Researcher: The target is acireductone dioxygenase, an enzyme of methionine salvage. Its sequence is MEKKKIVVRKEDALKKVFKGVSLDSLAVGEKSMVTKMNYVKGNFATTHQHPHEQCGYVISGEYRLKVETPEEEIDVLLHVGDSYAIPGNTPHSFEVLEGGEVVDVFTPQREDYL

The starting nanobody is EVKLVESGGGLVQPGGSLRLSCAASGSISELNAVGWYRQTPGKQRDLVADIWGKSYRNYGDSVKGRFTISRDNTKNTVYLQMNSLKPEDTAVYYCYGRVDFEPPYWGQGTQVTVSS

This is the structural model for those sequences.
Amino acid sequence: MEKKKIVVRKEDALKKVFKGVSLDSLAVGEKSMVTKMNYVKGNFATTHQHPHEQCGYVISGEYRLKVETPEEEIDVLLHVGDSYAIPGNTPHSFEVLEGGEVVDVFTPQREDYL
Amino acid sequence: EVKLVESGGGLVQPGGSLRLSCAASGSISELNAVGWYRQTPGKQRDLVADIWGKSYRNYGDSVKGRFTISRDNTKNTVYLQMNSLKPEDTAVYYCYGRVDFEPPYWGQGTQVTVSS
């Protein structure tokens, strides 16, 4: 099955909705995938974890990110241009204070988003 | 809504094996992840193993190499094969399912006791 394209146009994104949170599955590589989250105020990923490392970049909006590592607890506001890298199997939460768009890159690819 | 029911727990001697089953009332193929956590009294639930999507398997460090998670979508069931059991594996084992941005779905738990 042909499952990887080097270029994925925005019109061809696979759209998913989980509990009212909209996301686009974009480019999917052998080791990583790119998603775009389309958040509205009130969307809230309560504390959870997954084995996939999650690297994000804030296109727009305002968010509260909490991350619990063995060494520290992080609780920060994220604004346009901010980024993060959440290690695999690390508890975190993500609250949308002002709606916007965020790019998340997962390593390895989130098969559950495909 | 997905309901999860575990079975297969019991008493086993050290070095023995057990196979846990988790039957789901909804389709497990629609969950982002399915798997198992365990809990001893007074402690938080710890990840044992889960499957993300079709085939990505993730194991806790203490069980890697001894436990194997699998799923059968036609039977809508998740399995945990536990080999080389140790007294430290004694716990209540919970079947677990996740849809992103929702609280996890939990079974009621099944007791596994490893004792001579």

Where is the site?

Modeller: It spans target strand residues such as Phe18 and Tyr39, the loop around His48, and helical Glu111 to Tyr113. Numbering is sequential, without an antibody scheme. All structures and outcomes here are computed rather than measured.

Researcher: The first trial is Gly53Ser in the binder's CDR2, where glycine grazes target Glu111 and Asp112. Which way does binding change?

Modeller: Predicted binding deteriorates sharply. No reliable pose emerges, and those faint contacts don't explain why. The starting design remains the reference, our best so far.

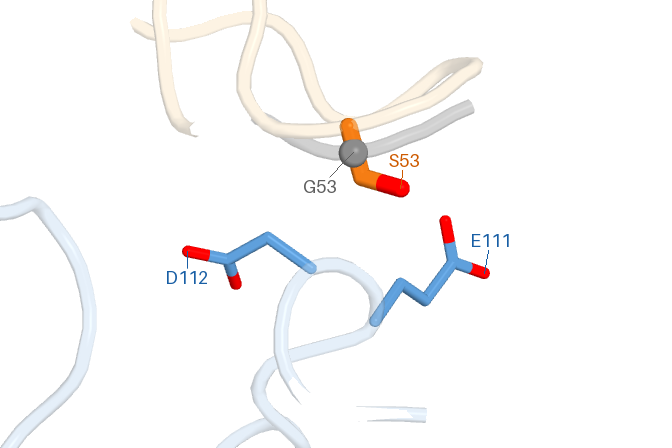
Gly53Ser near Glu111 and Asp112, with the old side chain gray, the new orange and target residues blue. Dashes in these pictures mark polar contacts in a single prediction; the text goes by what most predictions agree on, which may be fewer bonds.

Researcher: Asn58 rests on target Pro51 and hydrogen-bonds to Asn89, while Glu102 touches target Lys19. What are Asn58Arg and Glu102Asp likely to do to binding?

Modeller: Diminish it, by prediction. Both keep their contacts, and Asp102 adds a salt bridge to Lys19. However, binder Arg98 loses hydrogen bonds to target His48 and Gln49, and binder Trp52 leaves target Arg110, which may outweigh the gain.

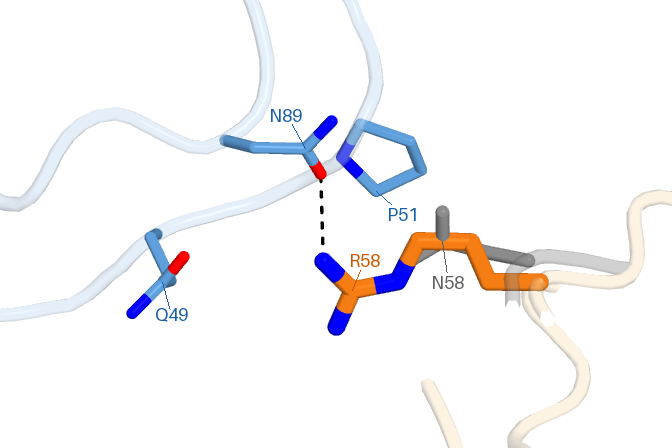
Asn58Arg beside target Gln49, Pro51 and Asn89.

Researcher: Arg98 makes those hydrogen bonds from CDR3, where Phe101 nestles among target Phe18, Val21, Met37, Tyr39 and Ala45. Do Arg98Asn and Phe101Met strengthen binding?

Modeller: No, modelled binding gets weaker. Asn98 has no lasting contact. Met101 gains backbone hydrogen bonds to target Lys19 and Thr46 but loses Phe18, Met37 and Tyr39. Either mutation could be responsible.

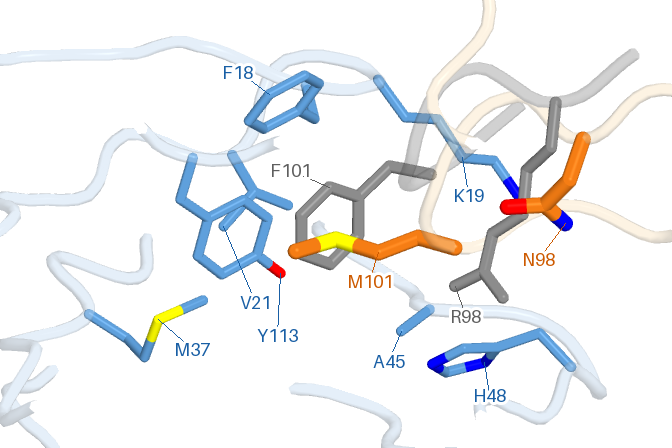
Phe101Met and Arg98Asn with target Phe18, Val21, Ala45 and His48.

Researcher: Asp100 touches target Phe18, salt-bridges Arg110 and hydrogen-bonds to Tyr113. Does Asp100Leu, with Asn58Tyr by target Pro51 and Glu102Gln by target Lys19, give better affinity than the reference?

Modeller: No, far poorer predicted affinity, without a dependable pose. Leucine cannot make aspartate's polar bonds, a plausible cause, though three mutations come together.

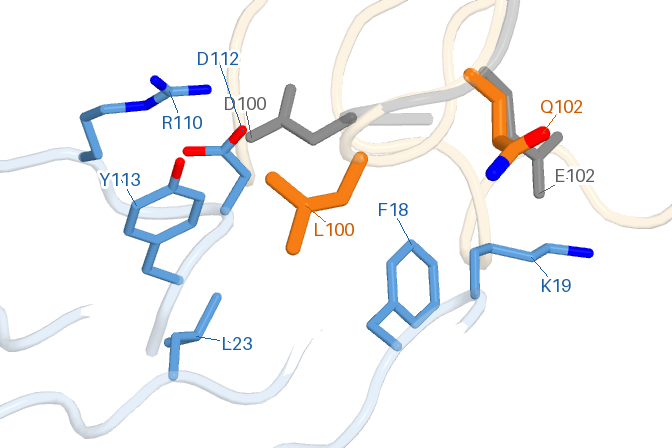
Asp100Leu and Glu102Gln near target Lys19, Arg110 and Tyr113.

Researcher: Gly53 skims the target helix, Lys54 has a backbone hydrogen bond to target Glu111, and Pro104 has no steady partner. Where would Gly53Ser, Lys54Pro and Pro104Tyr move binding?

Modeller: Upward in the predictions, making this the reference. Ser53 bonds backbone to backbone with target Asp112, and Pro54 lies against Glu111, though binder Ser55 loses its bonds there. Tyr104 meets target His48 and hydrogen-bonds to Gln49's backbone. Since serine alone fares badly, proline may shape the loop to accommodate it, or tyrosine may compensate.

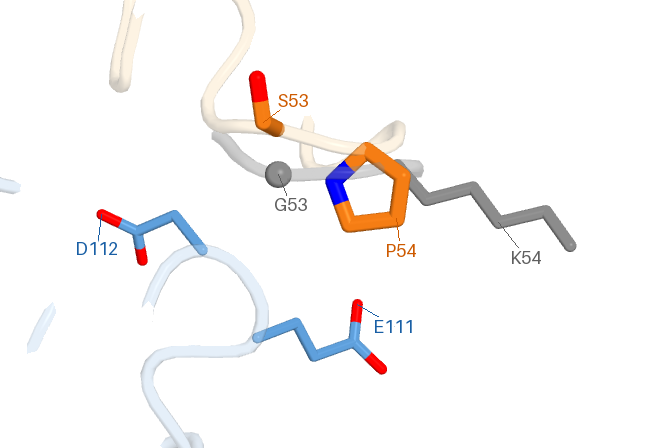
Gly53Ser and Lys54Pro against target Glu111 and Asp112.

Researcher: Arg98 now only leans on target His48. Which way does binding go with Arg98Phe?

Modeller: Predicted binding improves, and Phe98 is carried forward. It keeps the His48 contact, while binder Glu102 gains a salt bridge to target Lys19. A neutral aromatic ring probably suits the histidine better than a charged group lacking hydrogen bonds to the target.

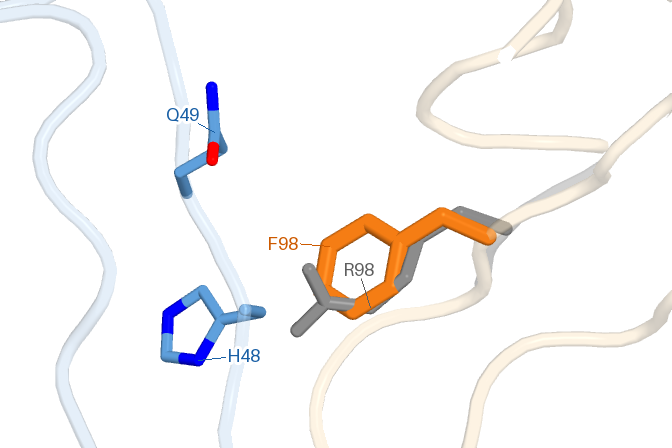
Arg98Phe beside target His48 and Gln49.

Researcher: Phe101 still sits among target Phe18, Val21, Met37, Tyr39 and Ala45. What is Phe101Asp likely to do?

Modeller: It is expected to diminish binding greatly, and no trustworthy pose remains. A short, charged side chain presumably cannot cover this hydrophobic patch and is costly to strip of water.

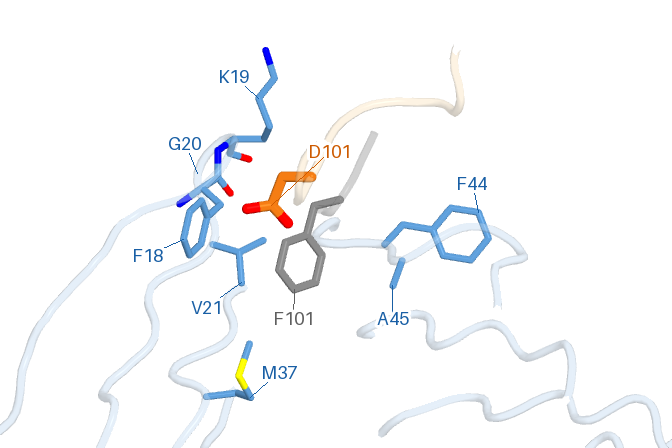
Phe101Asp overlaid on the earlier pose, near target Phe18, Val21 and Met37.

Researcher: In CDR1, Asn32 hydrogen-bonds to target Asp112, while Asp100 holds target Arg110 and Tyr113. Do Asn32Lys and Asp100Tyr strengthen binding?

Modeller: No, computed binding gets much weaker, and the pose is uncertain. Tyrosine gives up the charge that pairs with Arg110, and either larger side chain might crowd this polar cluster.

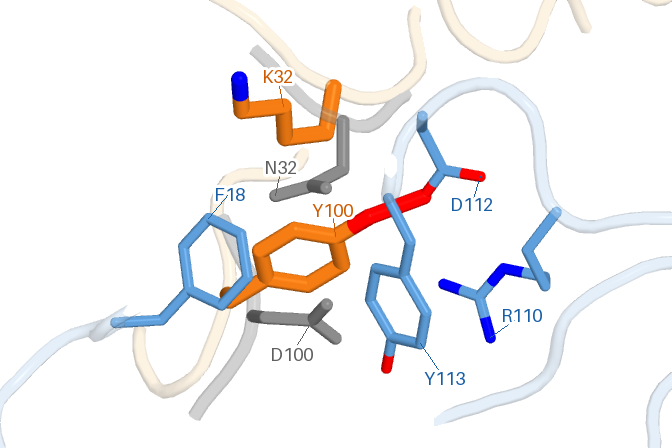
Asp100Tyr and Asn32Lys near target Arg110, Asp112 and Tyr113.

Researcher: Ser53 bonds to target Asp112's backbone, and Phe101 covers the hydrophobic patch. Do Ser53Lys and Phe101Asp better the reference's affinity?

Modeller: No, predicted affinity is far poorer, with no credible pose. Phe101Asp alone is already very damaging, so this says little about lysine.

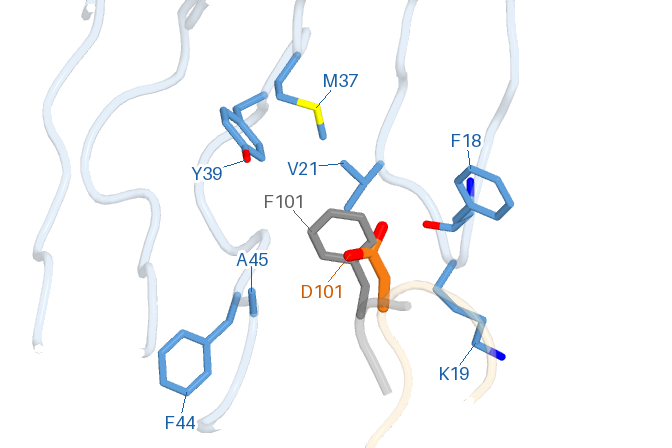
Phe101Asp placed on the earlier pose, among target Phe18, Tyr39 and Ala45.

Researcher: Trp52 contacts target His50, Pro51, His52 and Arg110, Pro54 meets target Glu111, and Asp100 pairs with Arg110. Where would Trp52Ala, Pro54Val and Asp100Gly move binding?

Modeller: Steeply downward in the model, leaving the pose unresolved. Removing a broad ring and a salt bridge while loosening two loops could all contribute.

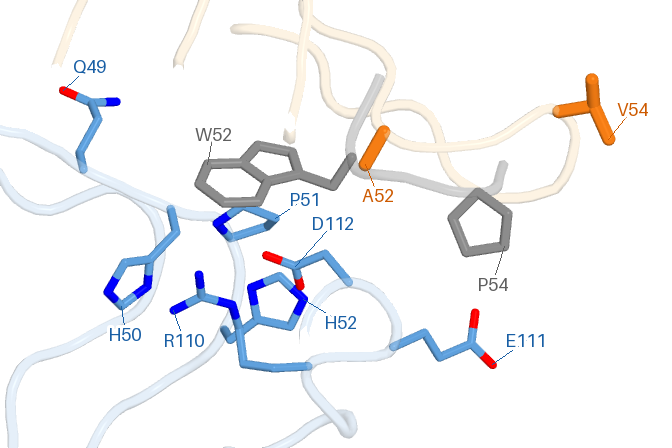
Trp52Ala and Pro54Val overlaid on the earlier pose, near target Pro51, Arg110 and Glu111.

Researcher: Tyr104 lies against target His48 and bonds to Gln49's backbone. How does binding change with Tyr104His?

Modeller: It is predicted to deteriorate. His104 makes no stable contact, and binder Asp100 loses its bonds to target Arg110 and Tyr113. The smaller ring probably lacks tyrosine's reach.

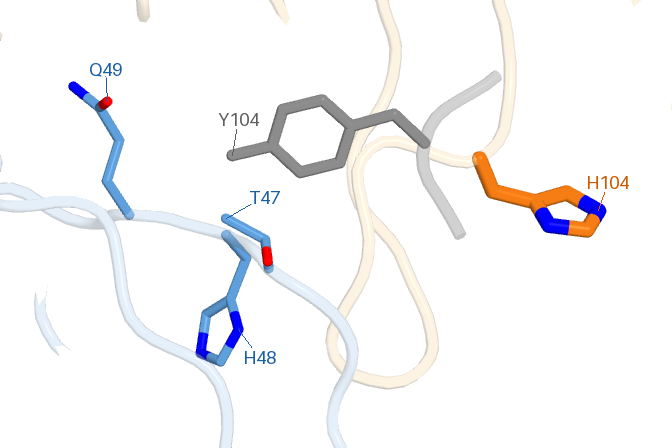
Tyr104His beside target Thr47, His48 and Gln49.

Researcher: Arg57 has no regular target contact, while Asp100 engages target Arg110 and Tyr113. What are Arg57Leu and Asp100Glu likely to do?

Modeller: They are expected to enhance binding, and both join the reference. Glu100 keeps the salt bridge and hydrogen bond and adds packing on target Phe18, despite remaining near the like charge of target Asp112. Its extra length may help, though Leu57, still making no steady contact, could act indirectly.

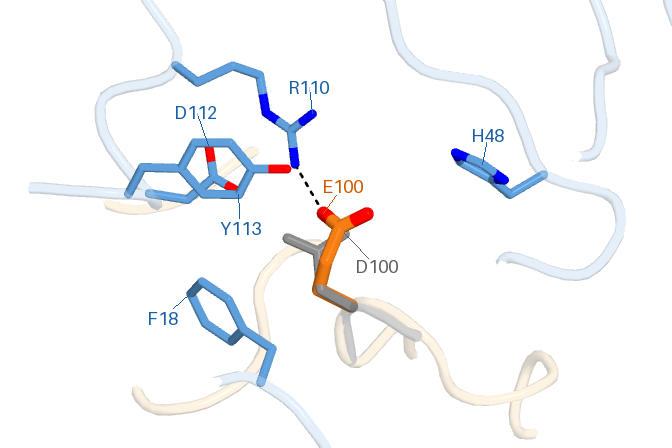
Asp100Glu among target Phe18, Arg110, Asp112 and Tyr113.

Researcher: Phe98 and Tyr104 both contact target His48, and Pro103 brushes target Thr46. Do Phe98Asn, Pro103Val and Tyr104Phe strengthen binding?

Modeller: No, predicted binding is far weaker, with no convincing pose. Losing the ring at 98 and the hydroxyl at 104 may undo the hold on that target loop, and replacing proline could reshape CDR3.

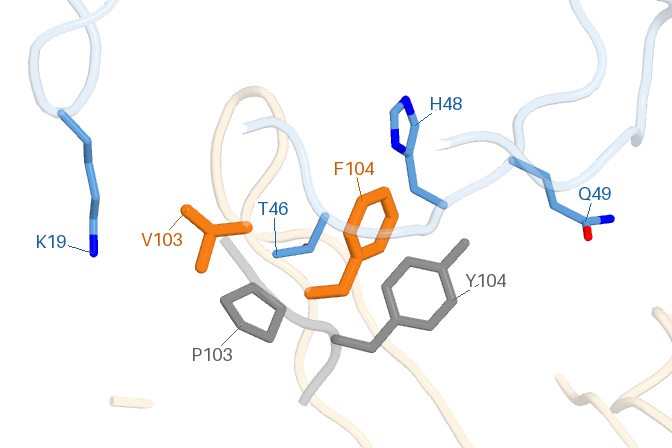
Tyr104Phe and Pro103Val near target Thr46, His48 and Gln49.

Researcher: Ser53 now both touches and bonds to target Asp112, and Glu102 touches target Lys19. Do Ser53His and Glu102Asp give better affinity?

Modeller: No, modelled affinity is about equal, so the reference stands. His53 keeps serine's contacts, plausibly because a backbone bond needs no particular side chain. Asp102 salt-bridges Lys19, without net benefit for the pair.

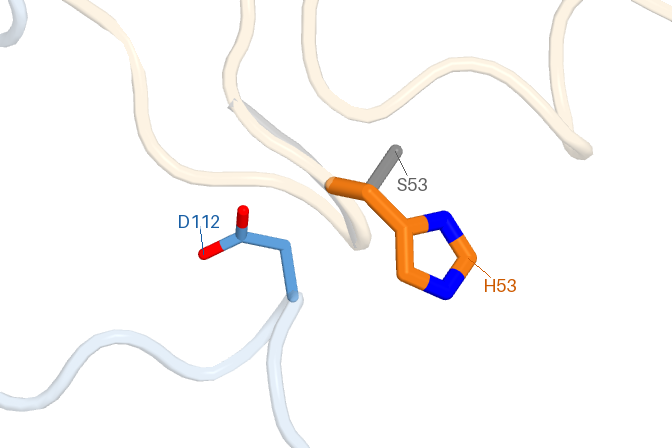
Ser53His beside target Asp112.

Researcher: Where would Tyr104Lys move binding, replacing the tyrosine that engages target His48 and Gln49?

Modeller: Downward, by prediction. Lys104 hydrogen-bonds to target Thr47's backbone but loses both earlier contacts. A flexible chain seems a poor substitute for a ring with a polar tip.

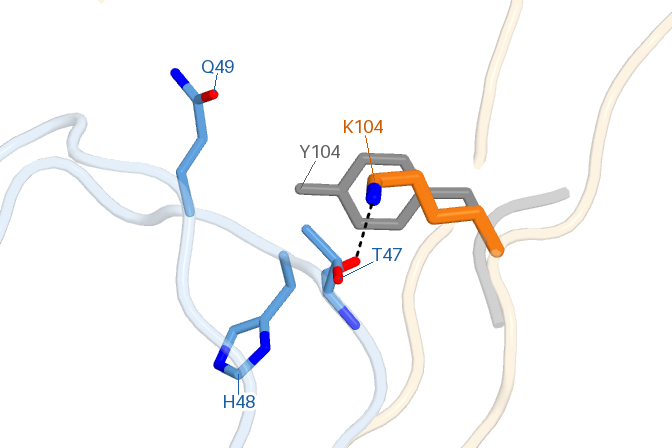
Tyr104Lys near target Thr47, His48 and Gln49.

Researcher: And which way does binding change with Phe98Ile, replacing the other ring on target His48?

Modeller: Computed binding deteriorates. Ile98 has no persistent contact, and binder Phe101 slips from target Tyr39. Hydrophobicity alone appears insufficient, as branched isoleucine lacks phenylalanine's reach and flat face.

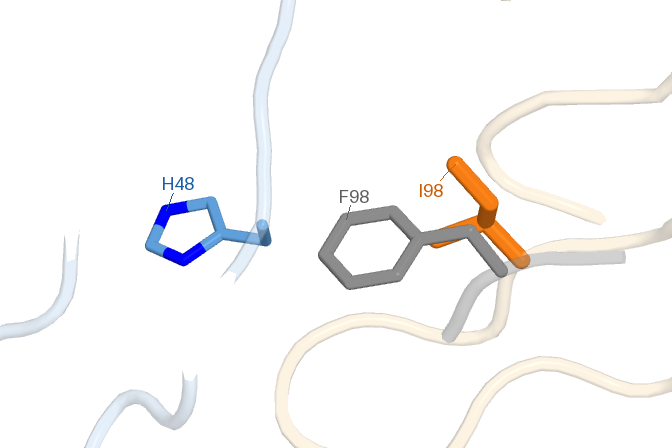
Phe98Ile beside target His48.

Researcher: Which design is best overall?

Modeller: The one carrying Gly53Ser, Lys54Pro, Arg57Leu, Arg98Phe, Asp100Glu and Pro104Tyr. It is predicted to bind far better than the start, with a confidently modelled interface. Its sequence is EVKLVESGGGLVQPGGSLRLSCAASGSISELNAVGWYRQTPGKQRDLVADIWSPSYLNYGDSVKGRFTISRDNTKNTVYLQMNSLKPEDTAVYYCYGFVEFEPYYWGQGTQVTVSS

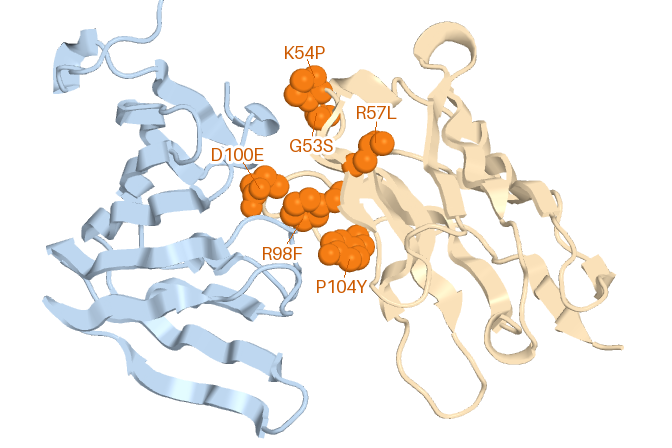
The final complex, with the target pale blue, the binder pale orange and changed side chains as orange spheres.

Researcher: What does this target want from a binder?

Modeller: The predictions favor aromatic packing: Phe101 on the target's hydrophobic patch, and Phe98 and Tyr104 on target His48, with tyrosine also bonding to Gln49. Single mutations support each choice. They also favor an acid at binder position 100 facing target Arg110 and Tyr113, and Ser53 with Pro54 along the target helix, though that evidence comes from combinations. Binder Trp52, Tyr56 and Asn58 around target Pro51, and Asn32 on target Asp112, round out the main modelled contacts.

They disfavor aspartate at binder position 101, isoleucine at 98, histidine or lysine at 104, and Gly53Ser alone. Every combination removing the acid at 100 fares far worse, and neither pair containing Glu102Asp improves predicted binding, despite its salt bridge.